How Mutations Change a Three-Helix Binder's Predicted Fit on a Rap1a Immunity Protein Domain

The target is the Rap1a immunity protein domain-containing protein from Hyphomicrobiaceae, and the binder is an 88-residue minibinder. Every structure and every outcome below is a structure prediction model's opinion of the interface, not a laboratory measurement.

Target sequence: MLSRKALALASLCTIVCAQASSADEAFKSSKFLTYPVDSQKSYIGSSVMMAGVIAARNAPQQARCIDDWSAKNSSASYPTVVEAMRRFPDHHPTGVIIAVLQKACGSFDYVRK
Starting binder: NLAWLRRNRSKLKKNRKSLSQILESENVPEEMKKIAKAFKKVFEFLEELAEELEEDEDMSEEELEELDEQVQEFIREVINEILDGQLQ

Computed backbone of the complex, before any changes:
């Protein structure tokens, strides 16, 4: 039986899908790097944590790698990610983040069919 | 899985608070705020779930697995939507 928390999650899913479908081409890595550094760090950290949630179910060893990677990189504001964003200025920032994590901690192929 | 939730509970709270900073910033684009808002709501839900699981230990293993599957499916959809927007 689903709890009240599960019903709230379903509502969140609906809200997220509606908002994410309105992608703007201006949101790319070169633009992302012009935003406040604290905002960059928060976005990168949250994206990494989302990837960890997915990995926790599908690849627990990968999830631990991501947790360790995050602990090592967060204090310096994720320099590996920022450098990758400079190399791929026309890519979406979250895609660059995921690519960096895949190189460090293995593929997320189980997410995308 | 539930072990991940327990291991990362404090980080969820920290990241949720950091996302509020993005949402209050005037210097970031609406697209970034939309995604940050979605992340924040997910982290709020996961924090509440982790709290409830620690306090309510009579939840069955089947109920916990079903909740875990729904959380994973939701996060997967969010990540895929973002990745599809990036892979032109």
């Amino acid at each position: 039986m689903l709890s009240r928390k599960a019903l709230a999650l379903a509502s969140l899913c609906t809200i997220v899908c509606a908002q994410a479908s309105s992608a703007d081409e201006a949101f790319k890595s070169s633009k992302f790097l012009t935003y406040p550094v604290d905002s960059q760090k928060s976005y990168i950290g949250s994206s990494v944590m989302m990837a960890g949630v997915i990995a926790a179910r599908n690849a627990p060893q990968q999830a631990r790698c991501i947790d360790d990677w995050s602990a090592k990189n967060s204090s310096a504001s994720y320099p590996t990610v920022v450098e990758a964003m400079r190399r791929f200025p026309d890519h979406h920032p979250t895609g660059v983040i995921i690519a960096v994590l895949q190189k460090a901690c293995g593929s997320f192929d189980y997410v995308r069919k | 899985n539930l072990a991940w939730l327990r291991r990362n509970r404090s980080k969820l709270k920290k990241n949720r608070k950091s996302l509020s900073q993005i949402l209050e910033s005037e210097n970031v684009p609406e697209e970034m705020k939309k995604i940050a808002k979605a992340f924040k709501k997910v982290f709020e839900f996961l924090e509440e779930l982790a709290e409830e699981l620690e306090e309510d230990e009579d939840m069955s293993e089947e109920e916990l697995e079903e909740l875990d599957e729904q959380v994973q499916e939701f996060i997967r959809e969010v990540i895929n939507e973002i990745l599809d927007g990036q892979l032109q």

How does the starting design sit? The model lays its three helices across a largely helical face of the target. Binder W4, on helix 1, covers target M49, G52, V53 and A56, while R7 forms a salt bridge with target D67. Further along, I22 meets target S39, S42 and Y43. On helix 2, M32 reaches target F27, F32 and Y35, and F39, V42 and F43 gather around target M50. Helix 3 adds I75 against target M50, V53 and I54. So the surface is greasy at its center, with serines, an acid and aromatic residues around it. What does it ask of each binder position?

1. How does the W4Y, F39M, L83M mutant stack up against the starting design on binding?
Result: It is predicted to come out ahead, and all three mutations carry forward. On helix 1, Y4 gives up W4's contact with target M49 but reaches target A63 and D67, with a hydrogen bond to D67. On helix 2, M39 swaps target M50 for Y43 and keeps S46 and S47. On helix 3, M83 loses L83's contact with target R112. Tyrosine's polar hydroxyl beside an acid may help, but the three mutations are not separated.

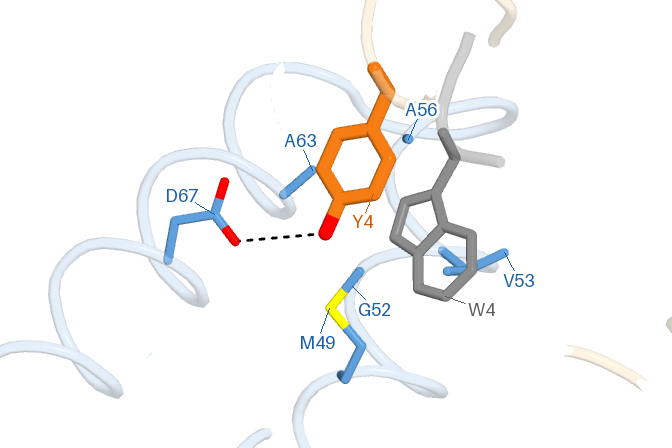
W4Y beside target M49, G52, V53, A56, A63 and D67, with the old side chain gray, the new one orange and the target's residues blue. Here and below, any dashes link polar atoms that lie close in one sampled model; the description keeps to bonds found in a majority of the models.

2. Would V42A, in the middle of helix 2, leave the binder binding the target any differently from the current lead?
Result: Yes, more weakly, by the model's estimate, so V42 stays. V42 rests against target M50; A42 scarcely reaches it. Binder K11 gains a salt bridge with target D67, yet the mutant still falls behind. The likely reason is size: alanine is too small to cover the methionine.

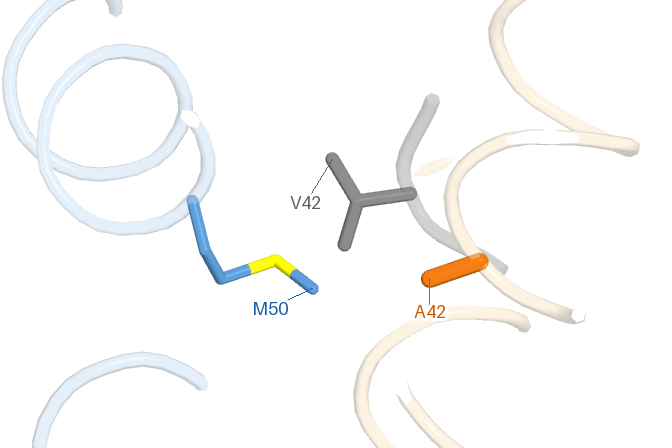
V42A beside target M50.

3. Would I22V on helix 1 with F43L on helix 2 be a gain or a loss for binding to the target?
Result: A large loss, as predicted, and neither mutation is kept. I22 touches target S39, S42 and Y43, but V22 holds only S39. F43 touches target S46, M49 and M50, but L43 holds only S46. Both new side chains are smaller, which probably leaves the greasy surface less covered. The pair cannot tell us which mutation costs more.

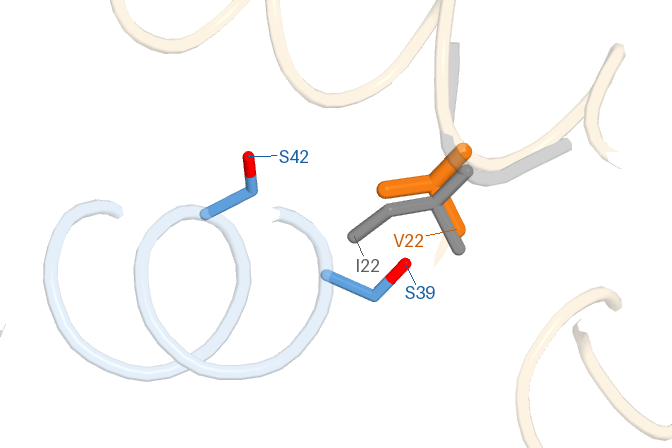
I22V beside target S39 and S42.

4. Would V28L, in the loop after helix 1, together with I82V on helix 3, help or hurt the interaction with the target?
Result: It is expected to help, and both mutations join the current lead. V28 only grazes target P36 and S39, whereas L28 settles against target Y35. V82 touches target T94, which I82 did not do steadily in the current lead. Binder E30 and E31 also gain backbone hydrogen bonds to target D24. Leucine's extra length plausibly helps it reach the tyrosine, though the credit remains shared.

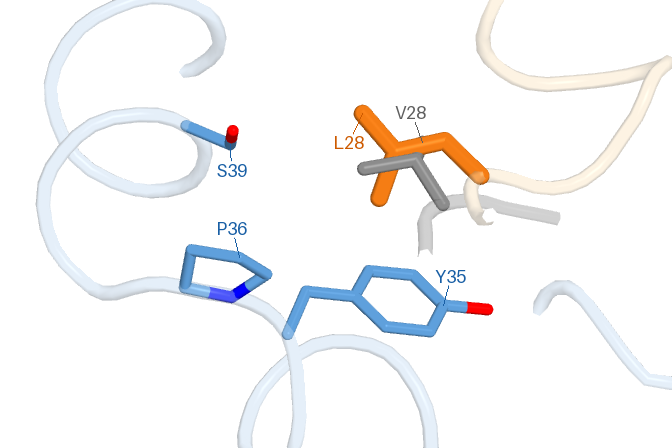
V28L beside target Y35, P36 and S39.

5. Could you describe how the I22V, I35A, K37A, L87H mutant fares against the target?
Result: Far worse than the current lead, according to the prediction, so none of the four is kept. In the lead, binder I22 touches target S39, S42 and Y43, I35 touches Y43, K37 lies along Q19, and L87 hardly meets R112. For the mutant, the model cannot place the binder on the target with confidence, so there are no new contacts to interpret. Trimming I22 and I35 removes greasy bulk, a plausible but unproven cause.

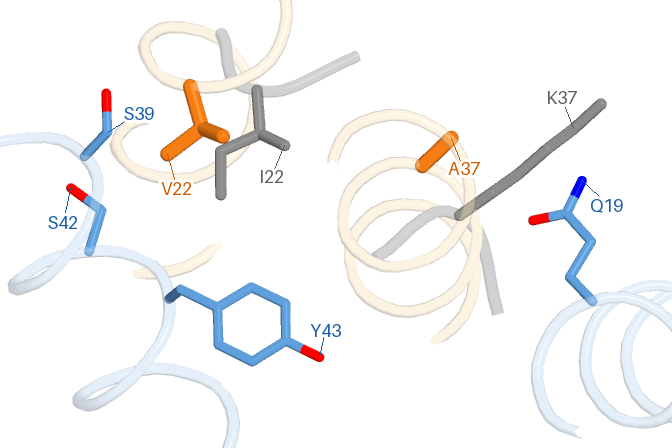
I22V and K37A beside target Q19, S39, S42 and Y43.

6. Does the combination Y4W, L28V, M83E weaken or strengthen the binder's grip on the target?
Result: It weakens it, in the model's view, and the current lead stands. W4 keeps target M49, G52, V53 and A56 but loses A63. V28 merely brushes target Y35, where L28 had rested firmly. E83 drops M83's contact with target I98, and a charged side chain is a poor replacement beside a greasy one. Any of the three could carry the loss.

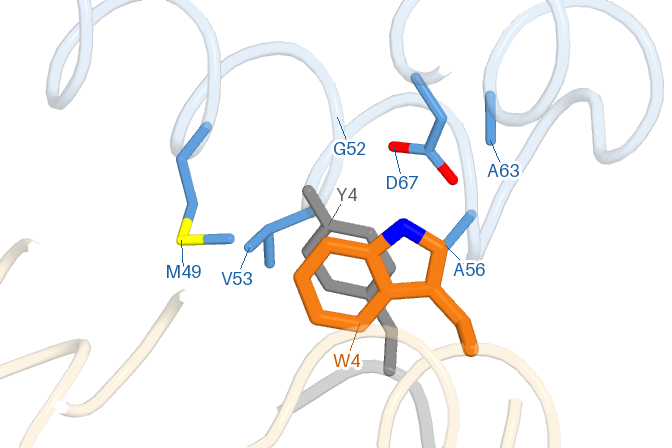
Y4W beside target M49, G52, V53, A56, A63 and D67.

7. How does the L28V, M39F, V82I, Q86A mutant compare with the current lead on binding?
Result: It is predicted to land far behind, and all four mutations are dropped. V28 trades target Y35 for P36. F39 keeps target Y43, S46 and M50 but loses S47. I82 holds T94 and adds A20, while A86 keeps H92 but loses H91. Elsewhere, binder I22 lets go of target Y43. The contact changes are mixed and do not identify a single culprit.

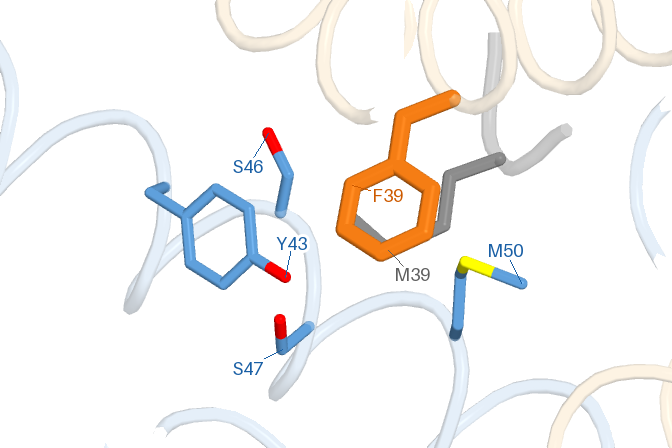
M39F beside target Y43, S46, S47 and M50.

8. Would N1M at the start of the chain, N15H on helix 1, E31N on helix 2 and Q72R on helix 3 leave the binder binding any differently?
Result: Yes, more strongly, the model suggests, and all four carry forward. M1 now lies against target A56, which N1 hardly met. H15 keeps target S46 and M49 and adds G45, but loses N15's hydrogen bond to S46. N31 keeps target F27 while giving up E31's hydrogen bonds to S22, H92 and D24. R72 loses Q72's contacts with target R57 and N58. How can fewer polar contacts accompany a better prediction? Perhaps removing an acid near target D24 helps, but the group hides each mutation's share.

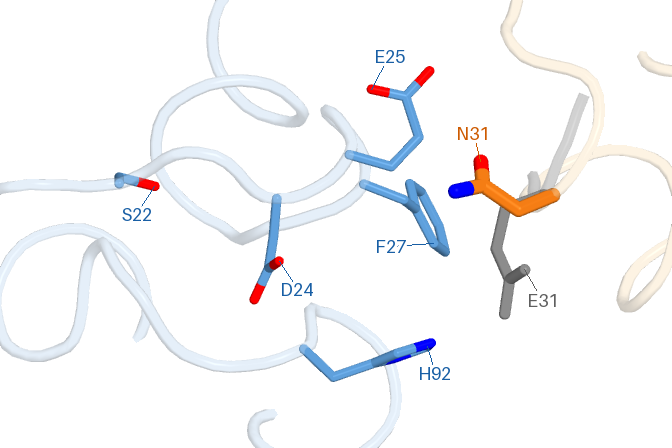
E31N beside target S22, D24, E25, F27 and H92.

9. Would F43L on helix 2, with D68Q and F74W on helix 3, be a gain or a loss?
Result: A heavy loss, by prediction, so the current lead is unchanged. L43 keeps target M50 but releases S46 and M49. Q68 replaces D68's salt bridge to target R57 with a hydrogen bond, giving up the pairing of opposite charges. W74 holds target M50 but loses I54. All three positions lose something, and the mutant cannot rank them.

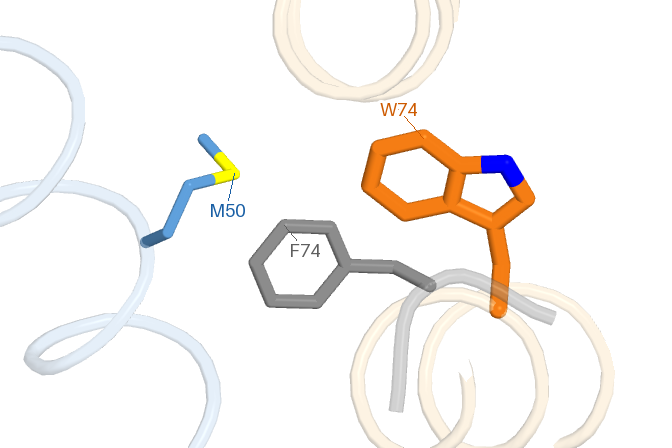
F74W beside target M50.

10. Would P29S, in the loop before helix 2, help or hurt the interaction with the target?
Result: It is predicted to help, and S29 enters the current lead. P29 lies against target Y35. S29 touches target F27 instead, and its backbone forms a hydrogen bond to Y35. Nearby, binder N31 gains a hydrogen bond to target H92. Serine's backbone is less constrained than proline's, which may allow the new bond. This mutation stands alone, so the predicted gain belongs to it.

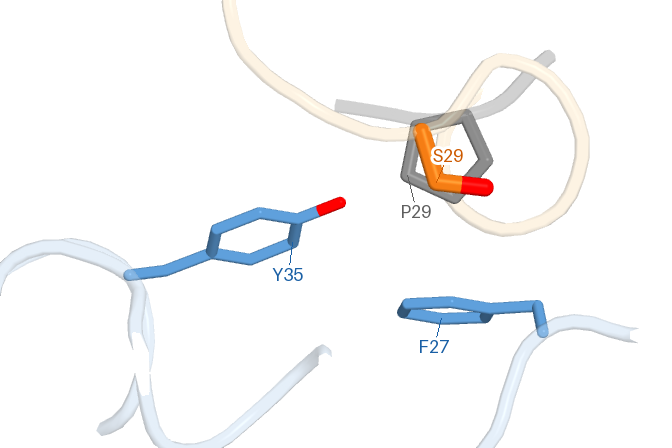
P29S beside target F27 and Y35.

11. How does the L46V mutant, changed only on helix 2, fare against the current lead?
Result: It fares better in the prediction, and V46 is carried forward. Yet L46 touches target V53, and V46 has no steady contact at all. Meanwhile, binder Y4 exchanges a hydrogen bond to the backbone of target V53 for one to D67. Is that exchange the reason? The contacts do not settle it; the lesson is only that leucine's bulk is not needed here.

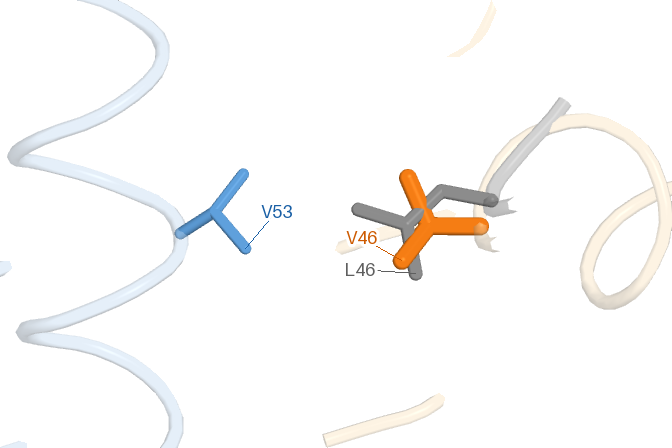
L46V beside target V53.

12. Does N27E, in the loop after helix 1, paired with Q86V near the end of helix 3, weaken or strengthen the grip?
Result: It weakens it, as modelled, and neither mutation is kept. E27 rests against target P36, where N27 had only grazed Y35. V86 gains target H92 and T94, where Q86 had no steady contact. But other binder residues lose ground: L64 leaves target R57, V71 leaves I54 and F74 leaves M50. The local gains may be bought at the expense of the rest of helix 3.

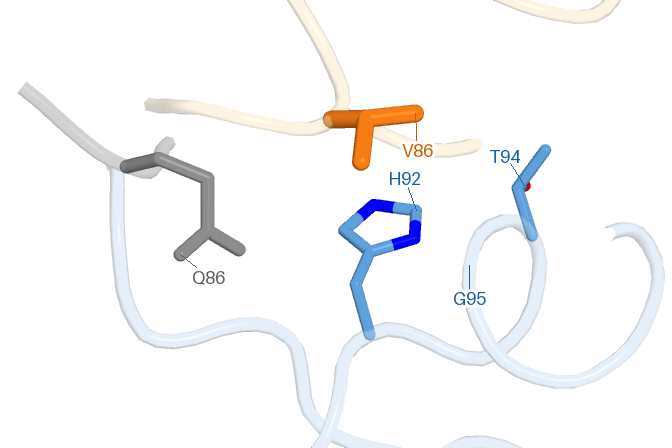
Q86V beside target H92, T94 and G95.

13. How does the Y4W, V42A, V71E, R72E mutant stack up against the current lead?
Result: It is predicted to be far behind, and nothing carries over. W4 loses Y4's packing and hydrogen bond at target D67. A42 again hardly reaches target M50. E71 abandons V71's contact with target I54, and E72, like R72, makes no steady contact. Placing a charge where valine met isoleucine is a likely handicap, but four mutations share the blame.

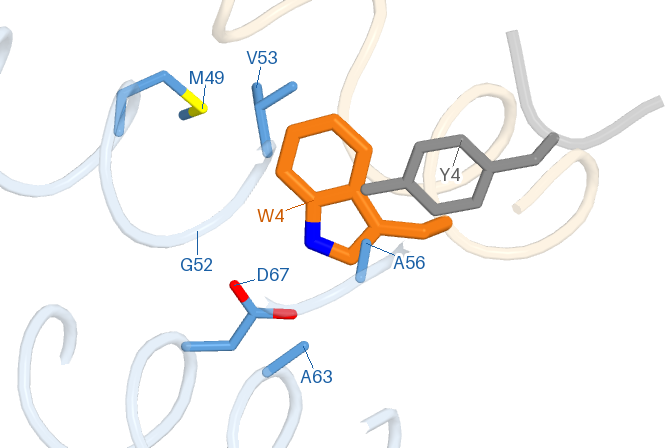
Y4W beside target M49, G52, V53, A56, A63 and D67.

14. Would Q86V on its own leave the binder binding the target any differently?
Result: Yes, much more weakly, the model indicates, so Q86 remains. V86 again gains target H92 and T94, and again binder L64, V71 and F74 lose target R57, I54 and M50. Binder R72 also comes near target R57, setting like charges close together. With no companion mutation, the predicted loss belongs to Q86V itself, and the disturbance along helix 3 is its probable route.

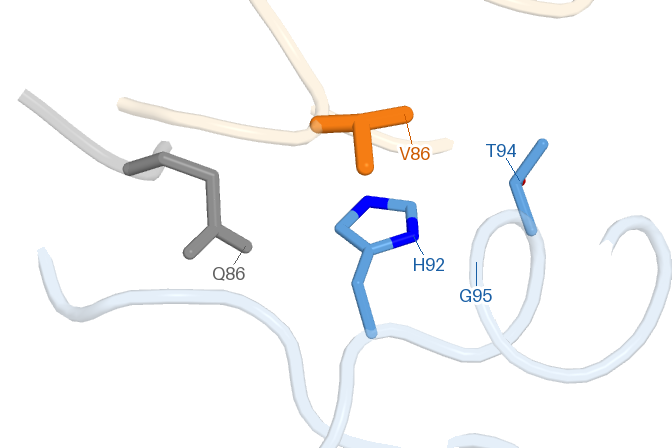
Q86V beside target H92, T94 and G95.

15. Would S18L on helix 1 be a gain or a loss for binding to the target?
Result: Neither one; the prediction is about level, and the current lead keeps S18. L18 lies against target S42, which S18 scarcely touched, and binder K11 gains contact with target M49. Why no benefit? Perhaps a greasy side chain gains little from facing a polar serine.

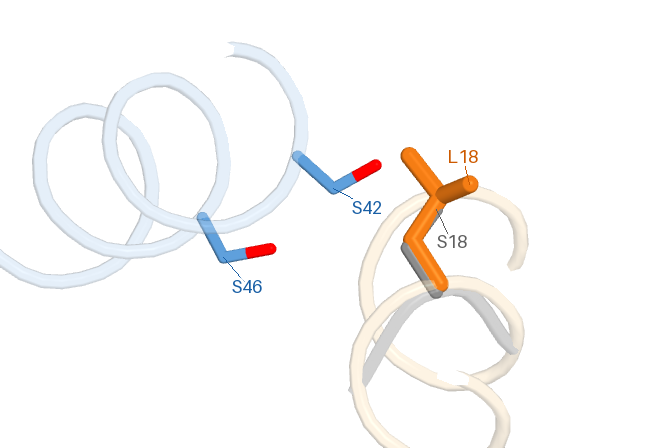
S18L beside target S42 and S46.

16. Would Y4W, L28V, M39F and V82D together help or hurt the interaction?
Result: They are predicted to hurt it badly, and all are set aside. W4 again loses target D67, and V28 keeps Y35 but not S39. F39 retains all of M39's target contacts, while D82 replaces V82's packing against target H92 with a hydrogen bond. Binder H15 also loses its hold on target S46. Losing the polar partner for target D67 may matter, but the combination isolates nothing.

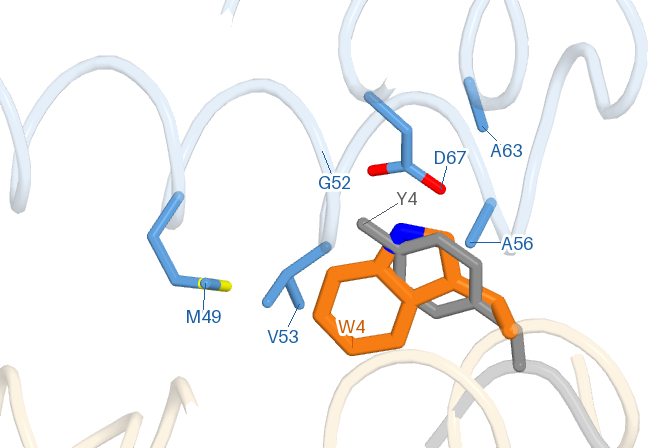
Y4W beside target M49, G52, V53, A56, A63 and D67.

17. How does the Y4H, R7H, L28Y, F74Y mutant fare?
Result: Far worse, by the model's reckoning, so the current lead holds. The binder now sits differently on the target. H4 moves to target S42, G45, S46 and M49, leaving D67 behind. H7, like R7, has no steady contact. Y28 exchanges target Y35 and S39 for a hydrogen bond to the backbone of H92, and Y74 loses M50 and I54. Added polarity at once-greasy positions 28 and 74 may contribute, though the blame is shared.

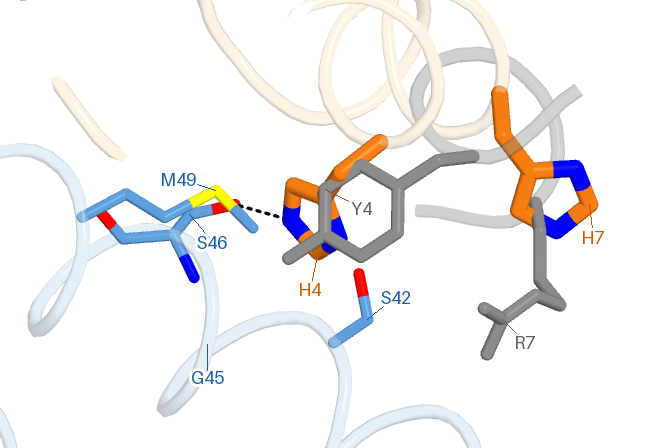
Y4H and R7H beside target S42, G45, S46 and M49.

18. Does the M1F, R7N, I22V, V42L mutant weaken or strengthen the grip on the target?
Result: It weakens it greatly, as predicted, and no mutation is adopted. F1 keeps M1's contacts with target V53, A56 and R57, and N7 is as idle as R7. V22 only skims target S39 and S42, losing I22's hold on Y43. L42 barely meets target M50, although leucine is larger than valine. So fit, not just size, seems to count at position 42.

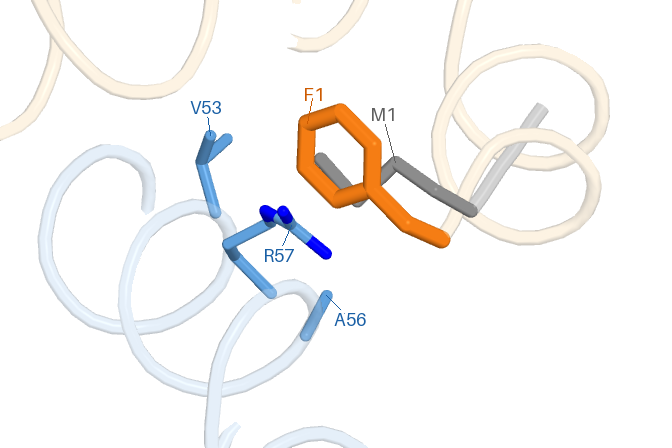
M1F beside target V53, A56 and R57.

The overall best is therefore the lead that emerged with L46V. It combines N1M, W4Y, N15H, V28L, P29S, E31N, F39M, L46V, Q72R, I82V and L83M, and it is predicted to bind far better than the starting design. Whether it truly binds is unknown.

Final design: MLAYLRRNRSKLKKHRKSLSQILESENLSENMKKIAKAMKKVFEFVEELAEELEEDEDMSEEELEELDEQVREFIREVINEVMDGQLQ

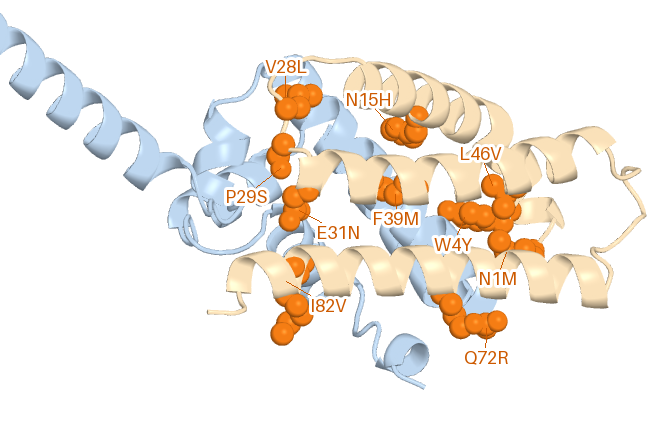
The whole final complex, with the target pale blue, the binder pale orange and the side chains that differ from the start shown as orange spheres.

What does this target want from a binder? The predictions favor a well-fitted greasy core. At position 42, valine suits target M50: alanine alone is predicted to be worse, and leucine appears only in a losing group. I22 and F43 look important against target Y43 and M49/M50, since every mutant that shrinks them falls far behind, though always in company. F74 likewise serves target M50 and I54, with tryptophan and tyrosine tried only in losing groups.

Around that core, the predictions favor tyrosine at position 4, where it can meet target D67 with a hydrogen bond, and leucine at position 28 against target Y35. Both arrived alongside other mutations, so their separate worth is uncertain. Serine at position 29 and valine at position 46 have clearer support, each from a single mutation. D68 offers a charge partner for target R57, but its replacement was never tested alone.

What should be avoided? Undersized side chains over target M50, charges in place of greasy contacts, and V86, whose new contacts coincide with losses elsewhere on helix 3. A new contact is not a gain by itself; the model's judgment follows the whole interface.